Side-chain swaps in an antibody Fv against a bacterial ACT domain-containing protein

The site on this bacterial ACT domain-containing protein posed a problem of mixed chemistry. Much of it lay in loops, where small alanines, prolines and valines sat among glutamates, arginines and a tryptophan, so a binder had to cover nonpolar surface while accommodating both kinds of charge. All structures and binding effects described here were computed, and none was measured in a laboratory.

Target sequence: MTRALRFSRVPGSFAISRLAAHAAVPEWALRGLFFSVTSTGEELSIVCAGAQVPAEIVHENGWACLKLHGPFPFSETGILASFVRPLSERAIPIFAVSTFDTDYVLVKEEWVEKAVQALREAGHEEAQGQNP

Starting Fv: VH: QVQLVQSGAEVKKPGSSVKVSCEASGVSLDEYFHSWVRQAPGQGLEWMGGILVERDKTNYAQKFQGRVTITADGLTSTVYMELSRLRSEDTAVYFCARFEQPTSGSGPLKIIWGQGTMVTVSA VL: DIQMTQSPSSLSASVGDRVTITCRASQSISYGLNWYQQKPGKAPSLLIFSGDYLESGVPSRFSGSGSGTDFTLTISSLQPEDFATYYCQQSHELPLTFGQGTKVEIK

Structure prediction before any mutation:
Amino acid sequence: MTRALRFSRVPGSFAISRLAAHAAVPEWALRGLFFSVTSTGEELSIVCAGAQVPAEIVHENGWACLKLHGPFPFSETGILASFVRPLSERAIPIFAVSTFDTDYVLVKEEWVEKAVQALREAGHEEAQGQNP
Amino acid sequence: QVQLVQSGAEVKKPGSSVKVSCEASGVSLDEYFHSWVRQAPGQGLEWMGGILVERDKTNYAQKFQGRVTITADGLTSTVYMELSRLRSEDTAVYFCARFEQPTSGSGPLKIIWGQGTMVTVSA
Amino acid sequence: DIQMTQSPSSLSASVGDRVTITCRASQSISYGLNWYQQKPGKAPSLLIFSGDYLESGVPSRFSGSGSGTDFTLTISSLQPEDFATYYCQQSHELPLTFGQGTKVEIK
């Protein structure tokens, strides 16, 4: 039984950037209301508004961000899976970012209308835009 | 600190080619963007192109498209710029530059410049 | 390609003067603008990146402001070592482009 989820589009166009594993977090990554920084032993991965990423940085522009409306308790399983499965079935590439309260799913802007349609057909509901 | 050391000055005839090297001593070229910028005597700075070695991606300014080739040798940590069909207006100092990503505790983003290579094109 | 237009092309000033140099982009570049100082026979030196972030070791008399299409470099009290040529450069998209330069000379 798939739970119907509510979601909205975070305003803006986002980029996904890759920096070296030991790079410090650059100031341009922290501008704006929505950003995500993940440091591993192999890379520094950054999601932020695309307009602020220097052209010299390895990055992919043109991502739309869909916010799931949480909060979800950690004990609740299958939330992200049930949201992204309709997108996978339509061969829509995604990039996922999870927070304490919820999940964010990025899709290329060229696919966003198809993605929203797939989510609606799966029983999920798009709300009016909200703050990130 | 990373240093970029460029090859020495060159004198070339019109119609020939020049290949300038830029060695990034002691560091990998991977994951870092390297640019070439030139400056004719008494003139402003002019971006020619750049390379992101790990991704094998090059980009060239339209003015130089078809005449400039930027390559790299990861084993020697050296970036090359070759400019073909030289003319007298190509007389300039050619700089390489590296867009340095900050490291933990190293402070803000840096752009590291080579010392410049004078290329003179005369008959 | 994004065109960068600097103003003025040159100026004369005295030590202690406030100097303002402007840079206009042909389309929005958000905060993606760097300022460089260049002295004769030397490579350019980064002063300001991303519109208004001062590079390490650059004196606080230098400041940058602006976003979108209009940017300003200000030197609040000109010093003898500040007589140089200044360039703006957009790093918003490839190909990278420079302004034509502003030469700051002794009056």
């Amino acid at each position: 039984m798939t739970r119907a989820l509510r979601f909205s589009r975070v305003p803006g166009s986002f980029a996904i950037s890759r920096l070296a594993a030991h790079a410090a977090v650059p100031e341009w990554a922290l501008r704006g209301l929505f950003f995500s920084v993940t440091s591993t032993g192999e890379e520094l991965s950054i999601v932020c508004a695309g307009a602020q990423v220097p052209a010299e940085i390895v990055h992919e522009n043109g991502w739309a961000c869909l916010k799931l409306h949480g909060p979800f308790p950690f004990s609740e399983t299958g939330i992200l899976a049930s949201f992204v499965r309709p997108l996978s079935e339509r061969a829509i590439p995604i990039f996922a970012v999870s927070t304490f309260d919820t999940d964010y799913v990025l899709v290329k802007e060229e696919w966003v209308e198809k993605a929203v349609q797939a989510l609606r057909e799966a029983g999920h509901e798009e709300a009016q835009g909200q703050n990130p | 600190q990373v240093q970029l050391v460029q090859s020495g000055a060159e004198v070339k005839k019109p119609g020939s080619s020049v290949k300038v090297s830029c060695e990034a001593s002691g560091v990998s070229l991977d994951e870092y963007f390297h640019s070439w910028v030139r400056q004719a005597p008494g003139q402003g700075l002019e971006w020619m192109g750049g390379i992101l070695v790990e991704r094998d991606k090059t980009n060239y300014a339209q003015k130089f498209q078809g005449r400039v080739t930027i390559t790299a040798d990861g084993l020697t940590s050296t970036v090359y710029m070759e400019l073909s069909r030289l003319r007298s207006e190509d007389t300039a100092v050619y700089f390489c530059a590296r867009f340095e990503q900050p490291t933990s505790g190293s402070g803000p983003l840096k752009i590291i410049w080579g010392q410049g290579t004078m290329v003179t094109v005369s008959a | 390609d994004i065109q960068m237009t600097q103003s003025p092309s040159s100026l004369s000033a005295s030590v202690g003067d406030r100097v303002t140099i402007t840079c206009r982009a042909s389309q929005s570049i958000s905060y993606g603008l760097n300022w460089y100082q260049q002295k004769p026979g030397k490579a350019p030196s980064l002063l300001i990146f991303s519109g208004d972030y001062l590079e390490s070791g650059v004196p606080s008399r230098f400041s940058g402001s602006g976003s979108g299409t209009d940017f300003t470099l200000t030197i609040s009290s000109l010093q003898p070592e500040d007589f140089a040529t200044y360039y703006c450069q957009q790093s918003h998209e490839l190909p990278l482009t420079f302004g034509q330069g502003t030469k700051v000379e002794i009056k």

Numbering runs sequentially along each chain. Binder residues carry the label VH or VL, and unlabelled residues belong to the target.

1. The first mutant combined F to R at VH position 99, P to T at VH 102 and S to W at VL 50. VH F99 had rested against P54, E56 and I57, while VH P102 and VL S50 had made backbone hydrogen bonds to A24 and R31, respectively. The predicted verdict was greatly reduced binding. No reliable bound arrangement emerged, leaving the responsible swap unknown.

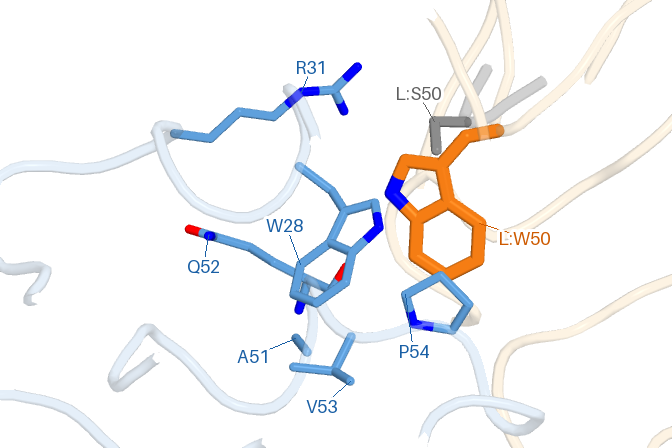
The S to W swap at VL 50 near target W28, R31 and P54, with the old side chain gray, the new one orange and target residues blue. Here and below, any dashes link polar atoms that lie close in one sampled model; the text follows the consensus of the predictions, so the two can differ.

2. Three VL swaps came next: S to Y at position 30, Y to H at 53 and L to I at 96. The old residues had touched, in order, A51, the E27 and R31 pair, and E56. The modelled interface was far less stable than the starting one. The Fv could not be placed with confidence, so contacts offered no explanation.

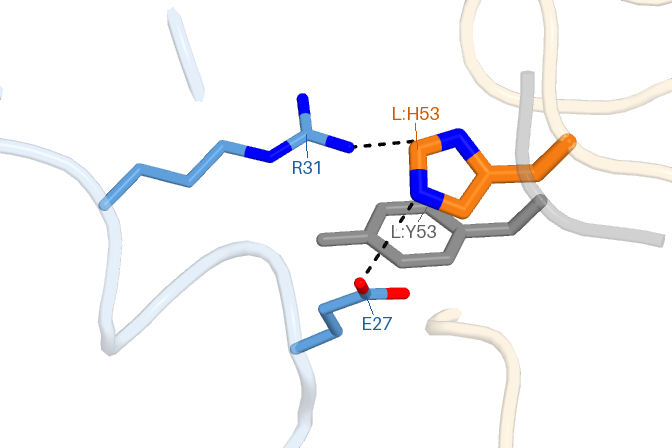
Y to H at VL 53, beside target E27 and R31.

3. This mutant carried Y to N at VH 32, S to I at VL 30 and S to N at VL 50, where the old residues had grazed A20, touched A51 and bonded to R31, respectively. The predicted hold on the target loosened. VL I30 met Q52, VL N50 only brushed E27 and R31, and VH N32 kept no lasting contact. VL Y31 exchanged R31 for W28, Q52 and P54, and VL D52 lost its salt bridge to R31. Weaker engagement of that arginine was a plausible cause.

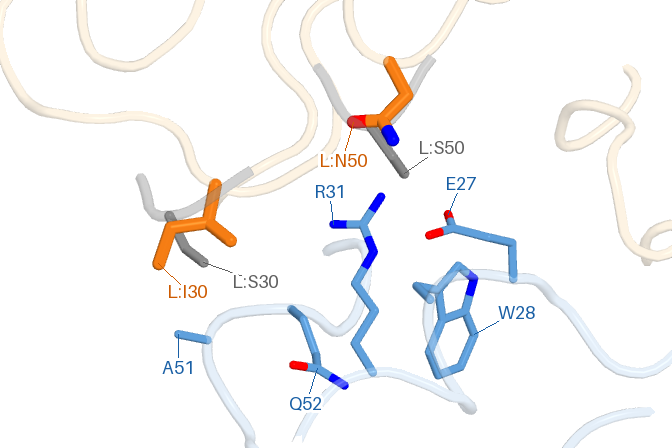
S to I at VL 30 and S to N at VL 50, with target E27, R31, A51 and Q52.

4. S to W at VL 30 and Y to Q at VL 31 replaced residues lying against A51 and R31, respectively. Computed binding was weaker than that of the best design so far. VL W30 covered A51 and Q52, and VL Q31 hydrogen-bonded to R31. An exposed hydrogen bond may have been poor compensation for a ring against arginine, although the tryptophan could also have been responsible.

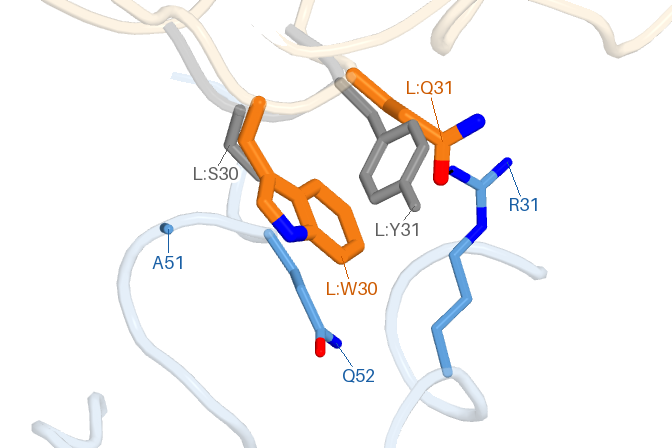
S to W at VL 30 and Y to Q at VL 31, near target R31, A51 and Q52.

5. Y to Q at VL 53 was paired with L to W at VL 94. The tyrosine had contacted E27 and R31, and the leucine A55. The predicted verdict was essentially unchanged binding. VL Q53 retained only E27, whereas VL W94 spanned A55 and E56, so a loss and a gain may have cancelled. The starting design remained the reference.

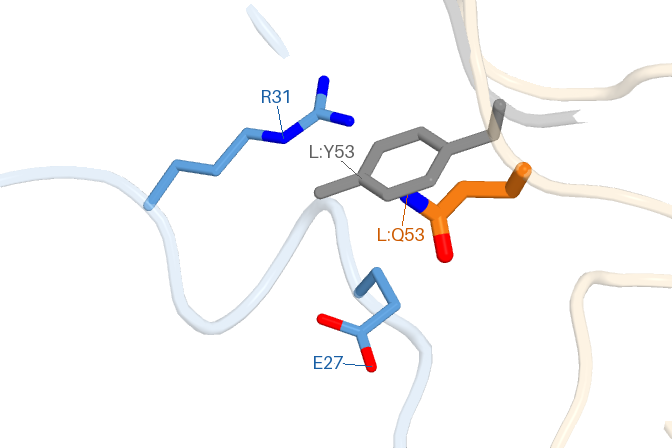
Y to Q at VL 53, beside target E27 and R31.

6. The swaps were F to Y at VH 33, Y to K at VL 53 and L to R at VL 96. VH F33 and VL L96 had both adjoined E56, and VL Y53 had met E27 and R31. The interface was predicted to be much less stable. No dependable complex was obtained, suggesting that positive charges near these glutamates did not guarantee useful pairing.

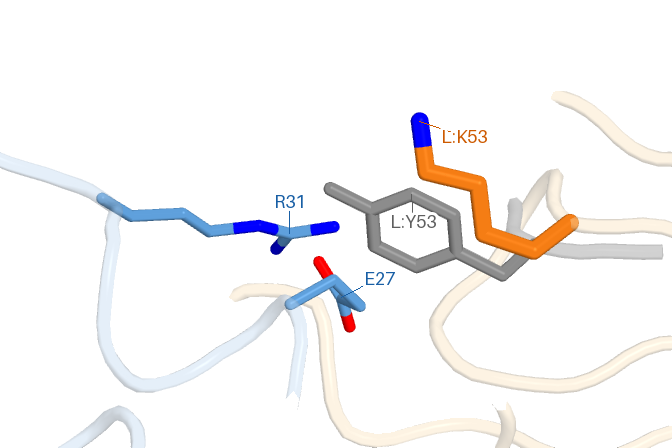
Y to K at VL 53, with target E27 and R31.

7. P to T at VH 108 accompanied Y to F at VL 53 and L to F at VL 94. The proline had made no persistent contact, the tyrosine had touched E27 and R31, and the leucine A55. The modelled hold tightened, and all three swaps were carried forward. Each position kept its former contacts, or lack of them, leaving the gain unexplained. The hydroxyl of VL Y53 appeared dispensable.

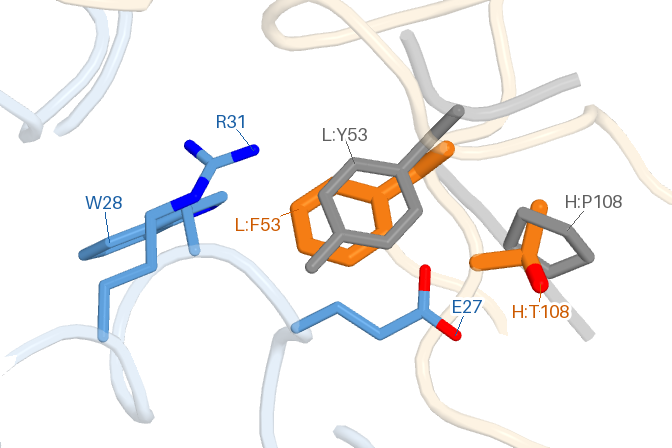
Y to F at VL 53 and P to T at VH 108, with target E27, W28 and R31.

8. This mutant joined F to Y at VH 33, S to E at VL 50 and S to M at VL 91. The old residues had, in order, touched E56, hydrogen-bonded to R31 and paired backbones with A55. Predicted binding fell below that of the best design so far. VL E50 reached W28 but kept only its backbone bond to R31. VH F99 lost P54 and I57, and VL L96 lost E56, suggesting that the longer side chains disturbed nearby packing.

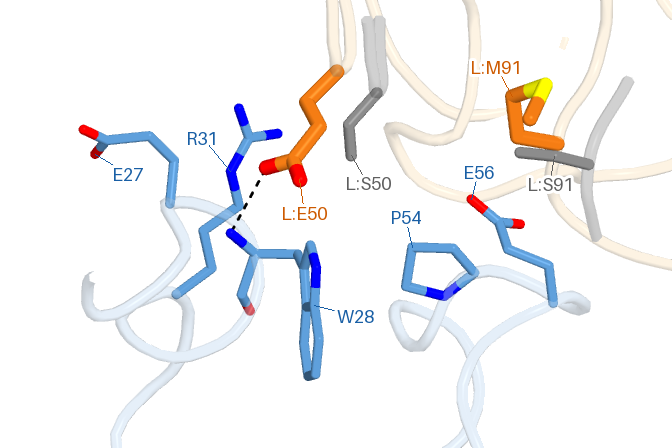
S to E at VL 50 and S to M at VL 91, with target W28, R31, P54 and E56.

9. L to F at VH 52 came with S to H at VL 91. The leucine had touched V58, and the serine had bonded to A55 through its backbone. The computed verdict was improved binding, and both swaps were kept. VH F52 extended across E56, I57 and V58. VL H91 preserved the backbone bond, lay against P54 and E56, and hydrogen-bonded to the latter. VL F49 gained W28, while VL S50 lost its side-chain bond to R31. Fuller coverage of the P54 to V58 loop probably helped, though neither swap was isolated.

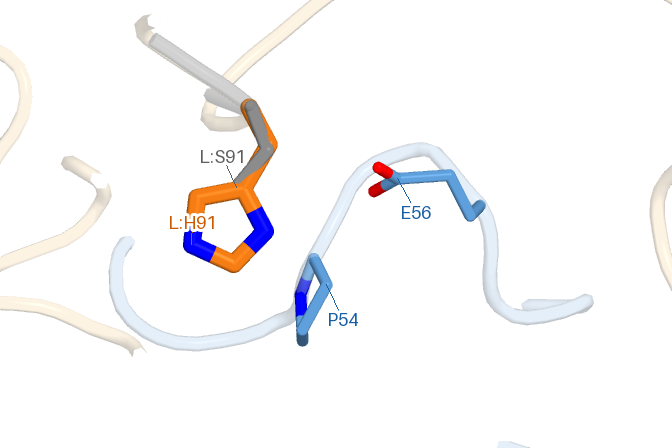
S to H at VL 91, beside target P54 and E56.

10. The swaps were S to L at VH 104, S to H at VL 50 and H to W at VL 91. The serines had grazed A24 and bonded to R31, respectively, and the histidine had engaged P54, A55 and E56. The modelled interface became markedly less stable. VH L104 still only skimmed A24, and VL H50 met both W28 and R31. VL W91 reached V53 but gave up E56, and VL F49 lost W28. The larger rings may have crowded the interface despite their new contacts.

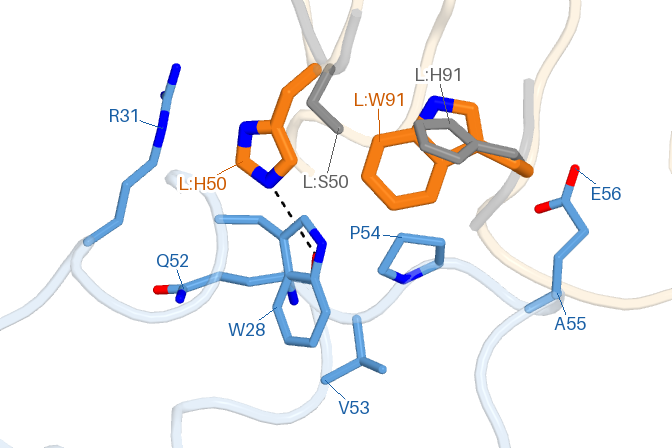
H to W at VL 91 and S to H at VL 50, with target W28, R31 and V53 to E56.

11. S to R at VH 106 was combined with H to F at VL 91 and L to F at VL 96. The serine had touched E27, the histidine P54, A55 and E56, and the leucine E56. The predicted hold loosened sharply, and no trustworthy placement was found. Enclosing a carboxylate with rings unable to donate hydrogen bonds was one possible cause.

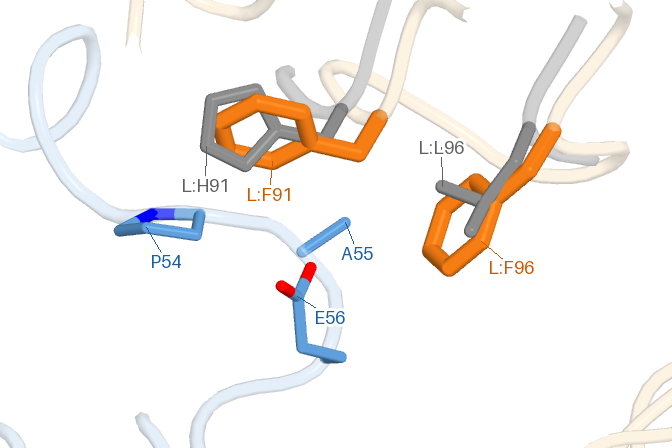
H to F at VL 91 and L to F at VL 96, with target P54, A55 and E56.

12. A single swap, L to T at VH 109, altered a residue without sustained target contact. Predicted binding was stronger than that of the best design so far, and the swap was retained. VH T109 only brushed W28, but VH G107 gained a backbone pairing with E27, VL F49 reached P54 and VL F53 reached W28. VL H91 lost its hydrogen bond to E56. The benefit seemed indirect, with the smaller residue perhaps letting CDR-H3 and its neighbours settle closer.

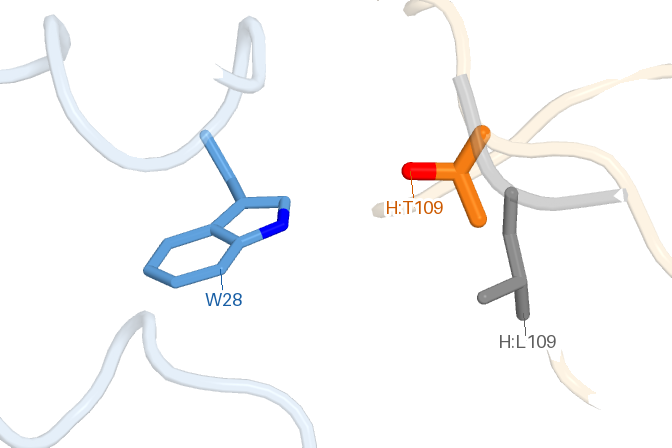
L to T at VH 109, near target W28.

13. F to I at VH 33 changed a residue resting against E56. The predicted verdict was reduced binding. VH I33 kept that contact and added a backbone bond to E56. However, VH Q101 moved its hydrogen bond from A20 to A24, and VH P102 lost its packing against A24. A flat ring may have supported the adjacent CDR-H3 better than a branched side chain did.

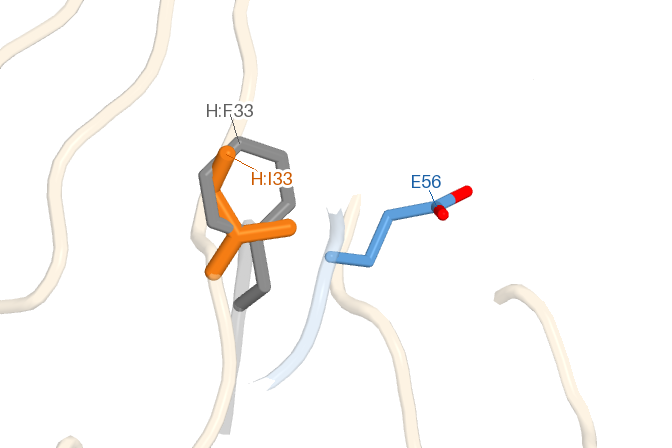
F to I at VH 33, beside target E56.

14. F to V at VH 99 was paired with S to L at VL 30. The phenylalanine had spanned P54, E56 and I57, and the serine had touched A51. The computed interface was far less stable. VL L30 still met A51, but VH V99 reached only E56, and VL F49 lost W28. Valine was probably too short to cover the nonpolar residues flanking the glutamate, although the leucine may have contributed.

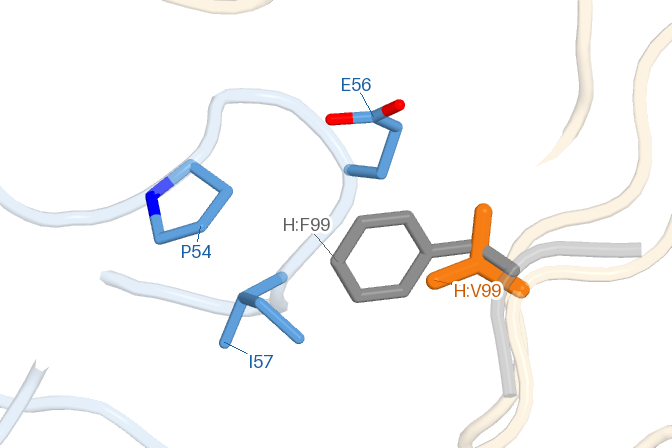
F to V at VH 99, with target P54, E56 and I57.

15. This mutant carried F to Y at VH 33, T to S at VH 108 and H to N at VL 91. The old residues had, in order, touched E56, grazed E27 and engaged P54 and A55. The modelled hold was about the same, and the swaps were not kept. VH Y33 stayed against E56, and VL N91 traded P54 for a hydrogen bond to E56. That gain may have offset the loss of the VH G107 bond to E27 and the VL F53 contact with W28.

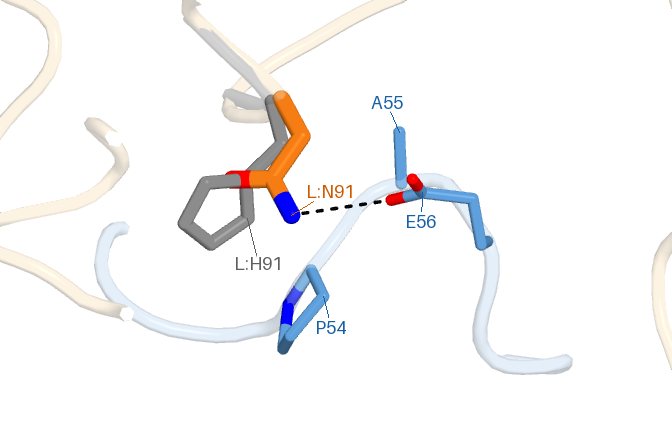
H to N at VL 91, with target P54, A55 and E56.

16. F to N was introduced at both VH 33 and VH 99. Both rings had adjoined E56, and the latter also P54 and I57. Computed binding was weaker than that of the best design so far. Both asparagines touched E56, and VH N99 hydrogen-bonded to it, but its contacts with P54 and I57 vanished, as did that of VL F53 with W28. The polar bond apparently could not replace the lost nonpolar coverage.

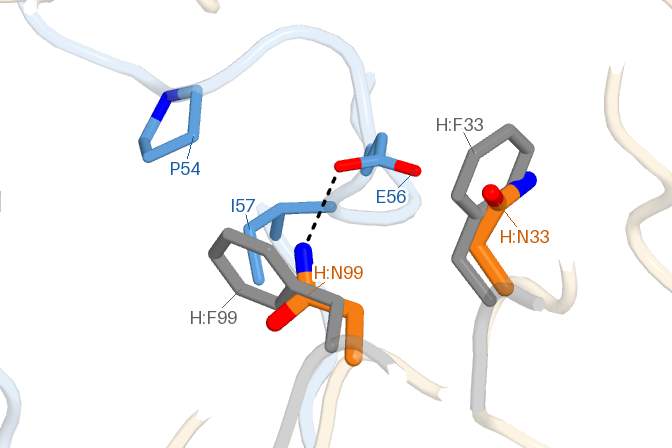
F to N at VH 99 and VH 33, with target P54, E56 and I57.

The best design overall was mutant 12, which had a confidently modelled interface and was predicted to bind far better than the start. It carried L to F at VH 52, P to T at VH 108, L to T at VH 109, Y to F at VL 53, S to H at VL 91 and L to F at VL 94.

Final Fv: VH: QVQLVQSGAEVKKPGSSVKVSCEASGVSLDEYFHSWVRQAPGQGLEWMGGIFVERDKTNYAQKFQGRVTITADGLTSTVYMELSRLRSEDTAVYFCARFEQPTSGSGTTKIIWGQGTMVTVSA VL: DIQMTQSPSSLSASVGDRVTITCRASQSISYGLNWYQQKPGKAPSLLIFSGDFLESGVPSRFSGSGSGTDFTLTISSLQPEDFATYYCQQHHEFPLTFGQGTKVEIK

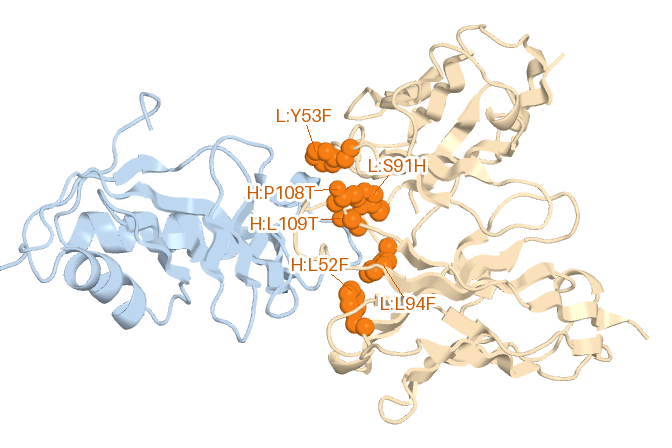
The whole final complex, with the target pale blue, the binder pale orange and side chains that differ from the start as orange spheres.

The predictions favored aromatic coverage of the P54 to V58 loop, by phenylalanines at VH 33, 52 and 99 and VL 94, alongside leucine at VL 96 and a modest polar residue, histidine or perhaps asparagine, at VL 91. Around E27, W28 and R31, they favored rings at VL 31, 49 and 53, the VL D52 salt bridge, and threonine over leucine at VH 109. At the other edge, VH E31 paired with R18, and VH Q101 and P102 bonded to the target backbone.

The changes to avoid were loss of the ring at VH 33 or 99, enlargement of the serines at VL 30 or 50, bulky nonpolar residues at VL 91, and replacement of VL L96. Apart from isoleucine at VH 33, these were seen only in combined swaps, so their individual predicted costs remained uncertain.